Researcher: The target is a transcriptional regulatory protein from Bradyrhizobium, possibly one domain of it: MLLLTPREKKLLRRLAQGKTDQQIATEIGGRKDQIALQRKSLIERLQVQSQEQLEALVHEFASYPERSVEKPERRWRPP

The starting binder is a nanobody: QVQLQESGGGLVQAGGSLRLSCAASRSIYNIFLMNWYRQPPGMQRELVATINSSGRTSYADSVKGRFTISRDRARNTVYLQMNSLKPEDTGVYYCNARVLSPSGEGIYIYWGQGTQVTVSS

Co-folded model of the target and the binder:
């Protein structure tokens, strides 16, 4: 299971919005070069190769912690 | 354990068609993304097609108009219809599922073992 930190979720959301590393640094803190390294590491770890994959990840993270009624609760657990 | 199993690969002449299937060994809930990847000989694995939980699809430019991804939610199965095949489409094709953990804190990534597609000229 790949765990995402709160900072990684913030980064992922802004990447899906098309923001630059400088814009992201301004919004969530850090330097542009730190954001670039964090972006590259996150993309590699999540094995993302397209904007559609990125948007799907963000859609589910933005929905599930707060208000998704379509989320199947407690019916399946990974091994 | 969840296992993905691809089928439908084989040898086909250029211009031909194949239909790949990917089935999960157990019912999986919270699948938010199903993907087909391929690995051509001597090359890195590359994304071919994607279908999300709402049914929206996307494709690599090299296969647009020739390949179609679809999903049978009742059978928990995803398909890749491959038409107008070219020698460049030769490779091992992998099914991939992205599953959100029940808590929303993490992601599971499941891979199939792959099925060989060979397109002869």
């Amino acid at each position: 299971m790949l765990l995402l930190t709160p900072r990684e979720k913030k980064l992922l959301r802004r990447l899906a919005q098309g923001k630059t590393d400088q814009q992201i640094a301004t919004e969530i803190g850090g330097r542009k070069d730190q954001i670039a390294l964090q972006r590259k590491s996150l993309i590699e770890r999540l094995q993302v190769q397209s904007q559609e994959q990125l948007e799907a990840l963000v859609h589910e993270f933005a929905s599930y912690p707060e208000r998704s009624v379509e989320k199947p609760e407690r019916r399946w657990r990974p091994p | 354990q969840v296992q993905l199993q691809e089928s439908g690969g084989g040898l086909v002449q250029a211009g031909g068609s194949l239909r790949l299937s990917c089935a999960a060994s157990r019912s999986i809930y919270n699948i938010f993304l199903m993907n087909w990847y391929r690995q051509p000989p001597g090359m890195q694995r590359e994304l071919v097609a994607t279908i999300n939980s709402s049914g929206r699809t996307s494709y690599a430019d090299s296969v647009k108009g020739r390949f179609t991804i679809s999903r049978d939610r009742a059978r928990n199965t995803v398909y890749l219809q491959m038409n107008s095949l070219k020698p460049e489409d030769t490779g091992v094709y992998y099914c991939n599922a992205r599953v959100l953990s029940p808590s929303g804190e993490g992601i599971y990534i499941y891979w199939g073992q792959g099925t060989q597609v060979t397109v002869s000229s």

Where do they meet?

Modeller: Every structure and binding outcome here is computed, and none is measured in an assay. Numbering runs sequentially along each chain, without an antibody scheme.

The site combines the target's N-terminal loop with a largely helical stretch from Arg45 to Phe61. The binder's CDR1 covers target Gln53, Ala56, Leu57 and Glu60, while CDR2 gathers around Glu52. CDR3 pairs with the target's N-terminal backbone and reaches Leu46, Gln47 and Phe61. Framework residues add hydrogen bonds. Each design is compared with the parent, the best one so far.

Researcher: Binder Asn35 hydrogen-bonds to target Gln53. What does Asn35 to Thr do in CDR1?

Modeller: Predicted binding is reduced, and the binder cannot be placed reliably. Threonine's shorter reach may leave Gln53 without this partner.

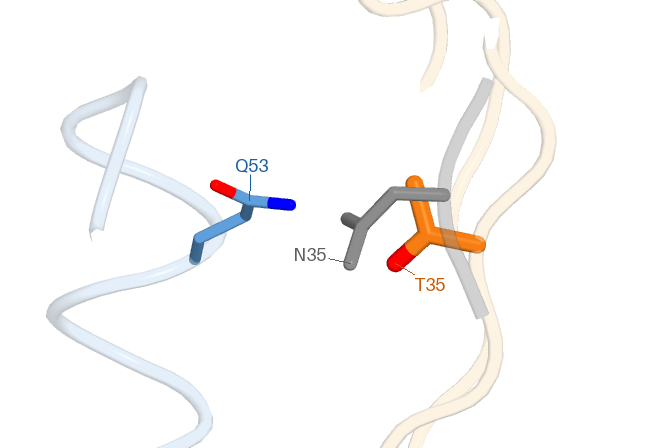
Asn35 to Thr, with the old side chain gray, the new one orange and target Gln53 blue. In every panel, a dashed line is a polar contact in that particular model; a bond that most other predictions lack is treated as absent in the text.

Researcher: And Phe32 to Leu? That CDR1 ring lies against target Ala56, Leu57 and Glu60.

Modeller: Predicted binding is essentially unchanged, so the parent stays. In a shifted pose, leucine touches target Glu60, Phe61 and Tyr64. Binder Ser53 gains a hydrogen bond to Glu60, while binder Arg56 loses its salt bridge to Glu52. Such exchanges may roughly cancel.

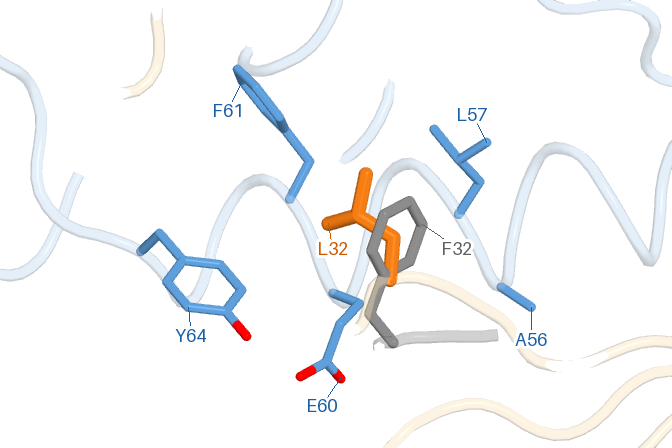
Phe32 to Leu beside target Ala56, Leu57, Glu60, Phe61 and Tyr64.

Researcher: Tyr110 in CDR3 has no consistent target contact. What about Tyr110 to Met?

Modeller: The calculation favors it, and it joins the parent. Methionine makes no lasting contact either, but the pose moves: binder Ser53 hydrogen-bonds to target Glu60, binder Arg71 meets target Trp76, and binder Ile107 leaves target Leu57. The benefit is presumably indirect.

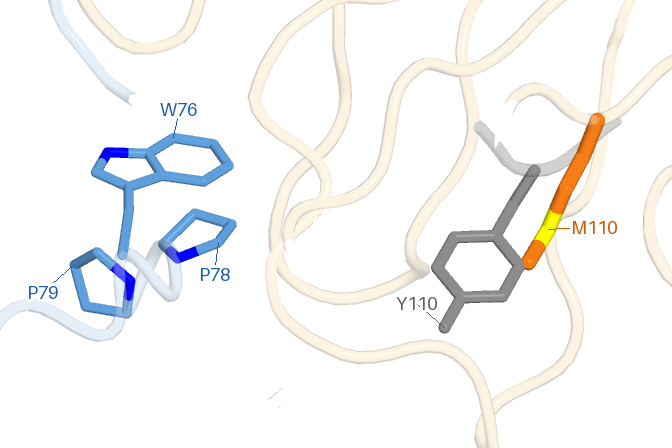
Tyr110 to Met with target Trp76, Pro78 and Pro79.

Researcher: Arg98 in CDR3 hydrogen-bonds to the backbone of target Leu46 and Gln47. How does Arg98 to Tyr fare?

Modeller: It is strongly disfavored on this parent, and no dependable pose emerges. A rigid ring may be hard to accommodate in these particular surroundings, though there are no contacts to confirm that.

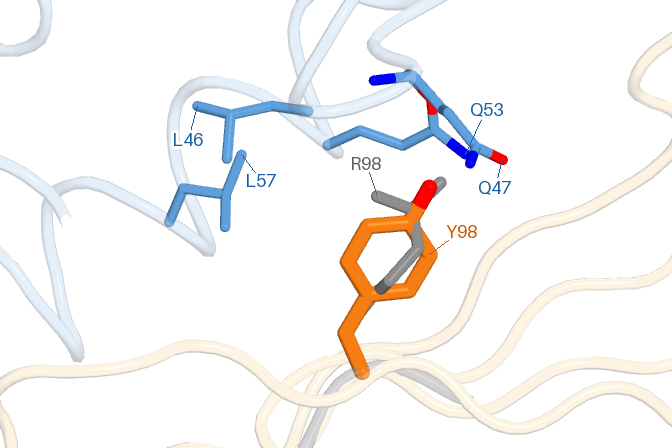
Arg98 to Tyr, laid onto the parent's pose, with target Leu46, Gln47, Gln53 and Leu57.

Researcher: What about Phe32 to Ile, where the binder covers target Ala56, Leu57 and Glu60?

Modeller: Predicted binding is greatly reduced. Isoleucine touches the same residues, but the pose shifts and binder Arg71 loses target Trp76. Unlike leucine, isoleucine branches right beside the backbone, which may fit poorly against this helix.

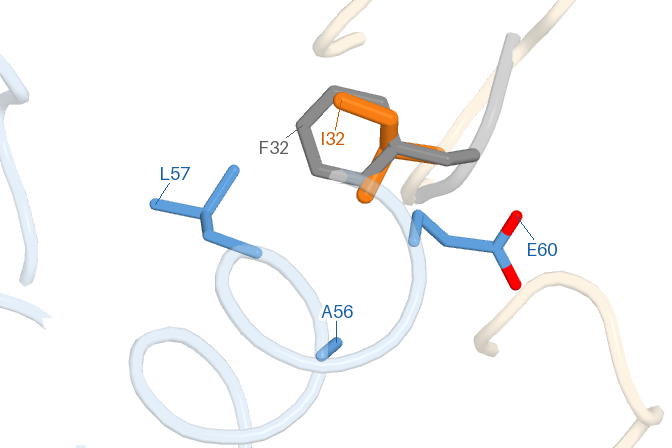
Phe32 to Ile with target Ala56, Leu57 and Glu60, the parent laid onto the new pose.

Researcher: Asn30 in CDR1 rests against target Arg75. Does Asn30 to Ser matter?

Modeller: Predicted binding stays about level, and the parent keeps asparagine. Serine has no persistent target contact, suggesting that the touch on Arg75 contributes little.

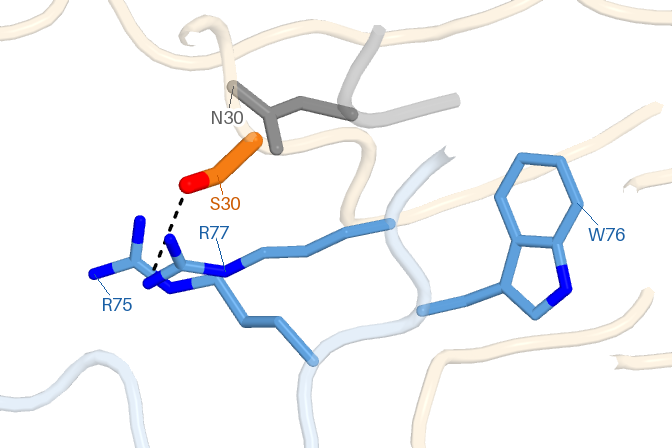
Asn30 to Ser with target Arg75, Trp76 and Arg77.

Researcher: Gly106 in CDR3 just grazes target Met1, Leu2, Leu3 and Phe61. What happens with Gly106 to Leu?

Modeller: The calculation strongly disfavors it and finds no convincing placement. A side chain here may disturb the neighbouring backbone pairing of binder Ile107 with target Leu2.

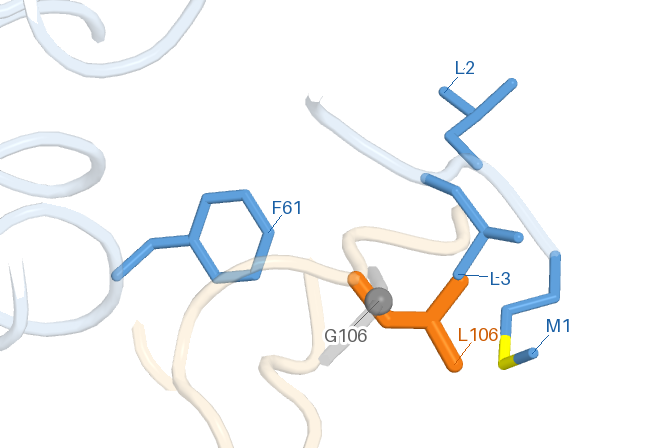
Gly106 to Leu, laid onto the parent's pose, with target Met1, Leu2, Leu3 and Phe61.

Researcher: And Gly106 to Trp, beside those same target residues?

Modeller: Predicted binding is sharply reduced, again with an uncertain pose. There may be too little room for the ring, or the loop may need a backbone shape that glycine adopts most easily.

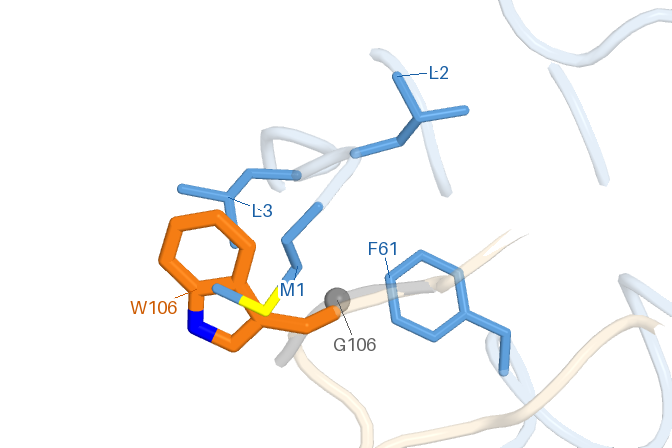
Gly106 to Trp, laid onto the parent's pose, with target Met1, Leu2, Leu3 and Phe61.

Researcher: In CDR2, Thr50 sits against target Glu52. What does Thr50 to Leu change?

Modeller: Predicted binding is about the same, so threonine stays. Leucine still touches Glu52, although the pose shifts and binder Asn52 loses its hydrogen bond to that glutamate. The larger side chain's packing might offset the loss.

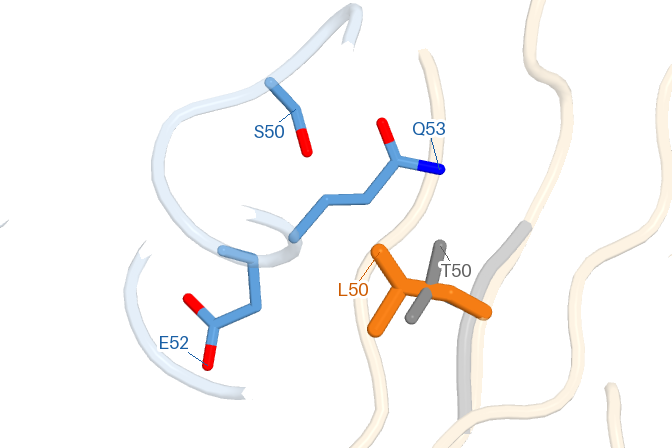
Thr50 to Leu with target Ser50, Glu52 and Gln53, the parent laid onto the new pose.

Researcher: How about binder Phe32 to Val, over target Ala56, Leu57 and Glu60?

Modeller: This design is heavily disfavored by the calculation. Valine keeps those neighbours in a shifted pose. Binder Glu105 gains a backbone hydrogen bond with target Leu4, but binder Arg56 loses its salt bridge to Glu55, and binder Arg71 leaves Trp76. Valine branches as isoleucine does, supporting the inference that shape matters here beyond hydrophobicity.

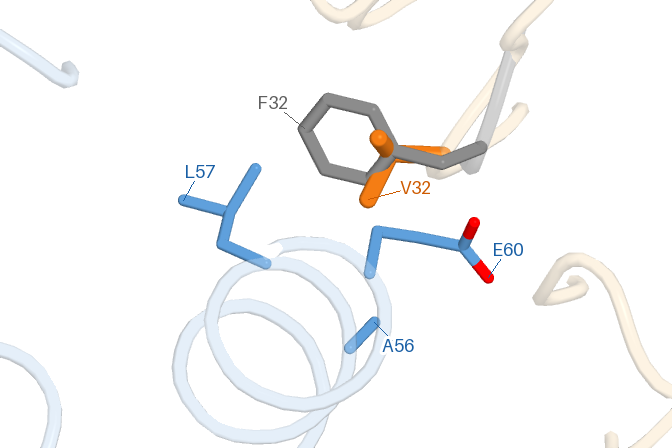
Phe32 to Val with target Ala56, Leu57 and Glu60, the parent laid onto the new pose.

Researcher: Leu100 in CDR3 contacts target Phe61. What follows from Leu100 to Lys?

Modeller: Predicted binding is improved, and the parent now carries Lys100 with Met110. Lysine lies against target Glu60 and Phe61 and forms a salt bridge with Glu60. Its hydrocarbon stem probably preserves leucine's packing while its tip complements the charge. As the pose adjusts, binder Phe32 reaches Phe61 and binder Ile107 reaches target Leu4, while binder Ser53 and Arg71 release Glu60 and Trp76.

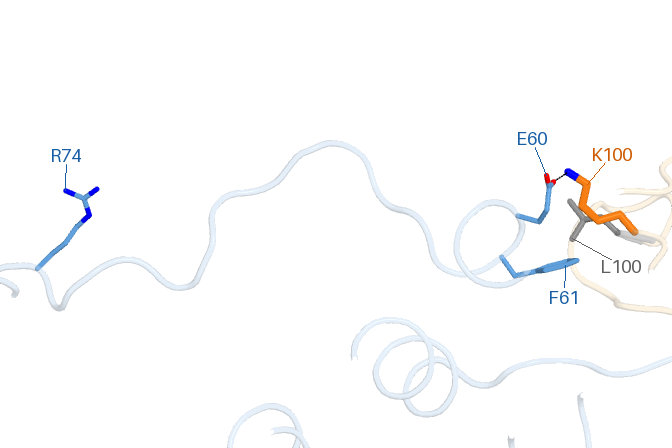
Leu100 to Lys with target Glu60, Phe61 and Arg74.

Researcher: Leu33 in CDR1 nestles against target Gln53 and Ala56. What about Leu33 to Phe?

Modeller: There is a large drop in predicted binding, with no trustworthy pose. The ring is plausibly too bulky so close to the helix.

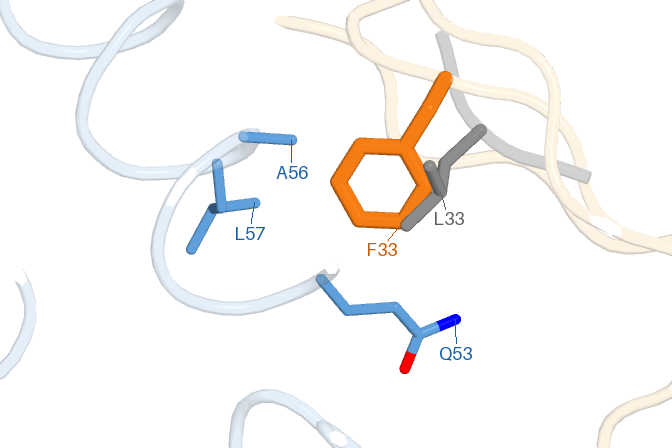
Leu33 to Phe with target Gln53, Ala56 and Leu57.

Researcher: Binder Gly106 still only brushes the target's N-terminus and Phe61. How does Gly106 to Thr do?

Modeller: The calculation strongly disfavors it. Threonine touches target Met1, and the contacts alone don't explain the drop. Even a modest side chain may strain this loop.

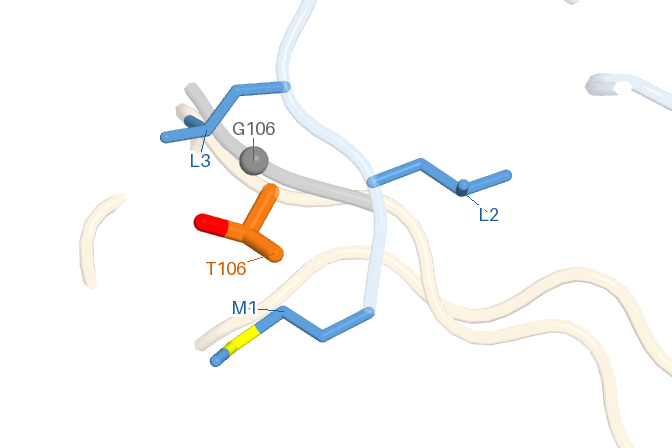
Gly106 to Thr with target Met1, Leu2 and Leu3.

Researcher: And Gly106 to Arg, at that same lightly touching position?

Modeller: Predicted binding is reduced, though less severely. Arginine also meets target Met1. Its flexibility may ease crowding, but glycine still appears to suit the loop better.

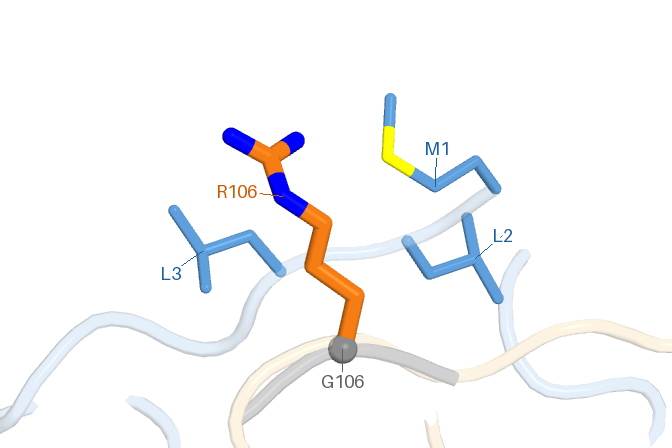
Gly106 to Arg with target Met1, Leu2 and Leu3.

Researcher: Ile109 in CDR3 lies against target Leu2, Leu46 and Gln47. What does Ile109 to Asp do?

Modeller: That mutation is disfavored by the calculation. Aspartate holds no stable target contact, and binder Arg98 loses its hydrogen bond to the Gln47 backbone. A short, charged group is probably a poor match for a patch lined with leucines.

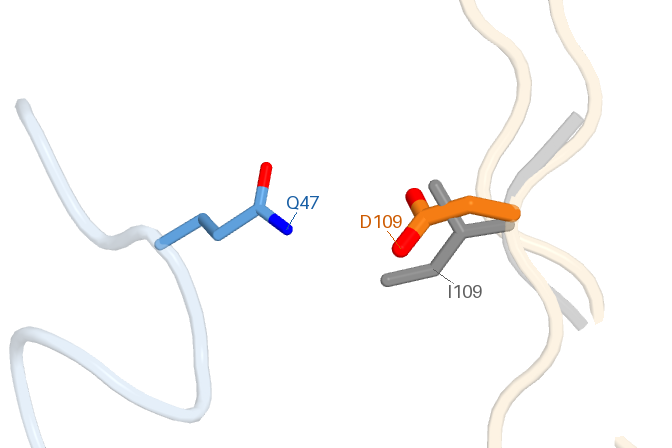
Ile109 to Asp with target Gln47, the parent laid onto the new pose.

Researcher: Binder Lys100 touches target Phe61 and pairs with Glu60. What about Lys100 to Trp?

Modeller: Predicted binding falls steeply. Tryptophan contacts target Leu4 and Phe61, but the salt bridge is gone. The shifted binder gains the Glu105 backbone bond to Leu4, while its Phe32 leaves Phe61 and its Thr50 leaves Glu52. Added bulk seemingly cannot replace the charge pair.

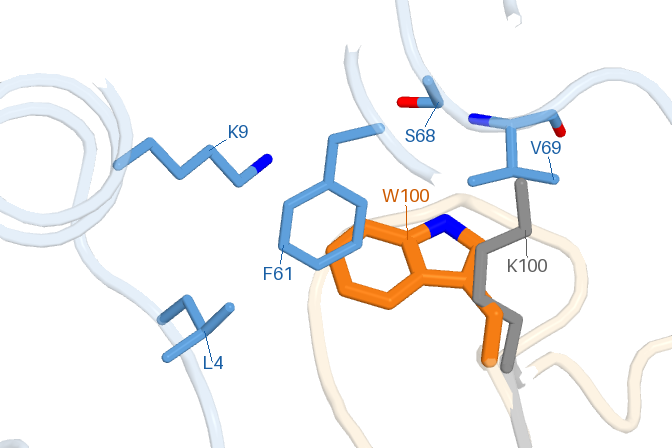
Lys100 to Trp with target Leu4, Lys9, Phe61, Ser68 and Val69, the parent laid onto the new pose.

Researcher: And Lys100 to Phe, replacing the same partner of target Glu60 and Phe61?

Modeller: It too is strongly disfavored by the calculation. The ring touches target Glu60, Phe61 and Tyr64 without a salt bridge. The pose shifts and trades several contacts, with binder Leu47 losing its backbone hydrogen bond to target Gln49. Lysine outperforms leucine, tryptophan and phenylalanine here, which points to its charge.

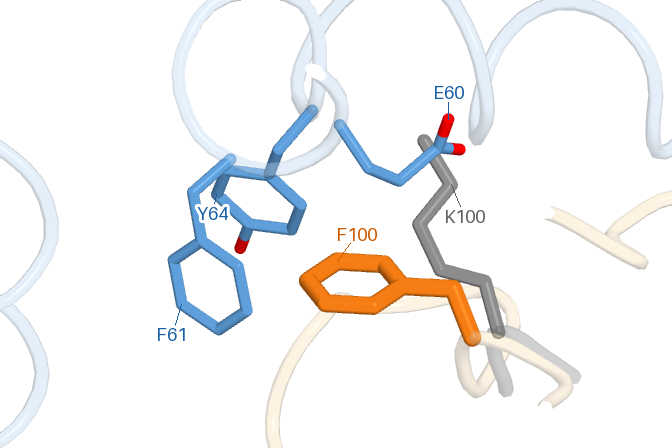
Lys100 to Phe with target Glu60, Phe61 and Tyr64, the parent laid onto the new pose.

Researcher: Binder Arg98 still bonds to the backbone of target Leu46 and Gln47. What does Arg98 to Tyr do on the present parent?

Modeller: Predicted binding is improved, and the mutation is kept. Tyrosine preserves the hydrogen bonding to that backbone and adds packing against target Leu57. This parent differs from the one that rejected tyrosine only by Leu100 to Lys, so lysine may settle the loop in a position where the ring fits.

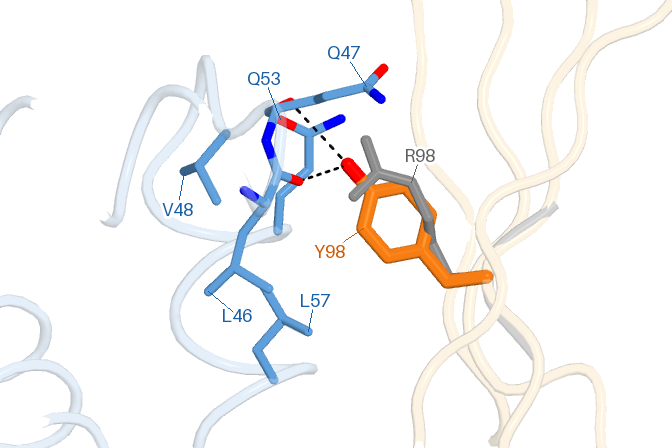
Arg98 to Tyr with target Leu46, Gln47, Val48, Gln53 and Leu57.

Researcher: Which design comes out best overall?

Modeller: The one combining Arg98 to Tyr, Leu100 to Lys and Tyr110 to Met: QVQLQESGGGLVQAGGSLRLSCAASRSIYNIFLMNWYRQPPGMQRELVATINSSGRTSYADSVKGRFTISRDRARNTVYLQMNSLKPEDTGVYYCNAYVKSPSGEGIYIMWGQGTQVTVSS

Its predicted binding is greatly improved over the start, and its interface is modelled with confidence.

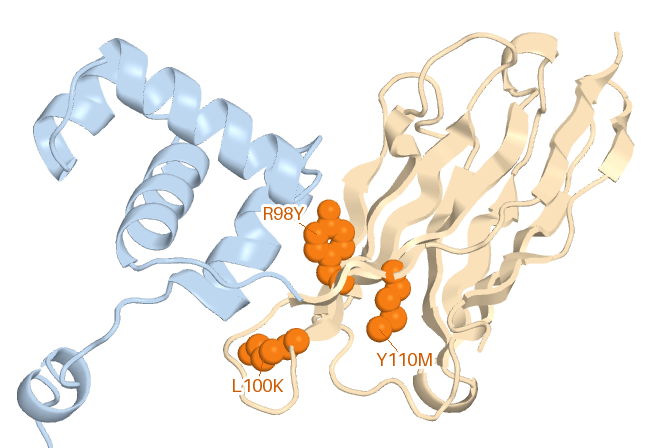
The final complex, with the target pale blue, the binder pale orange and the side chains that differ from the start as orange spheres.

Researcher: What does this target want from a binder?

Modeller: The predictions favor closely fitted hydrophobic packing with well-placed polar partners. In the binder's CDR1, that means Phe32 and Leu33 against the helix and Asn35 reaching target Gln53. Leucine is tolerated at 32, at least in the starting design.

In CDR3, they favor Lys100 for target Glu60 and Phe61, and Tyr98 for the Leu46 and Gln47 backbone, provided that lysine is present. Along the target's N-terminus they favor glycine at binder position 106 and hydrophobic isoleucine at 109. Met110 helps for reasons the contacts leave unclear.

The modelled interface also retains binder Arg56 paired with target Glu52 and Glu55, the Ile107 backbone bond, and framework hydrogen bonds from Tyr37, Leu47 and Trp111, though no mutation tests these positions.

On the binder, the predictions argue against isoleucine or valine at 32, phenylalanine at 33, threonine at 35, every replacement tried at 106, aspartate at 109, and aromatic rings in place of Lys100. They also suggest judging each mutation in context, because one nearby change can reverse its outcome.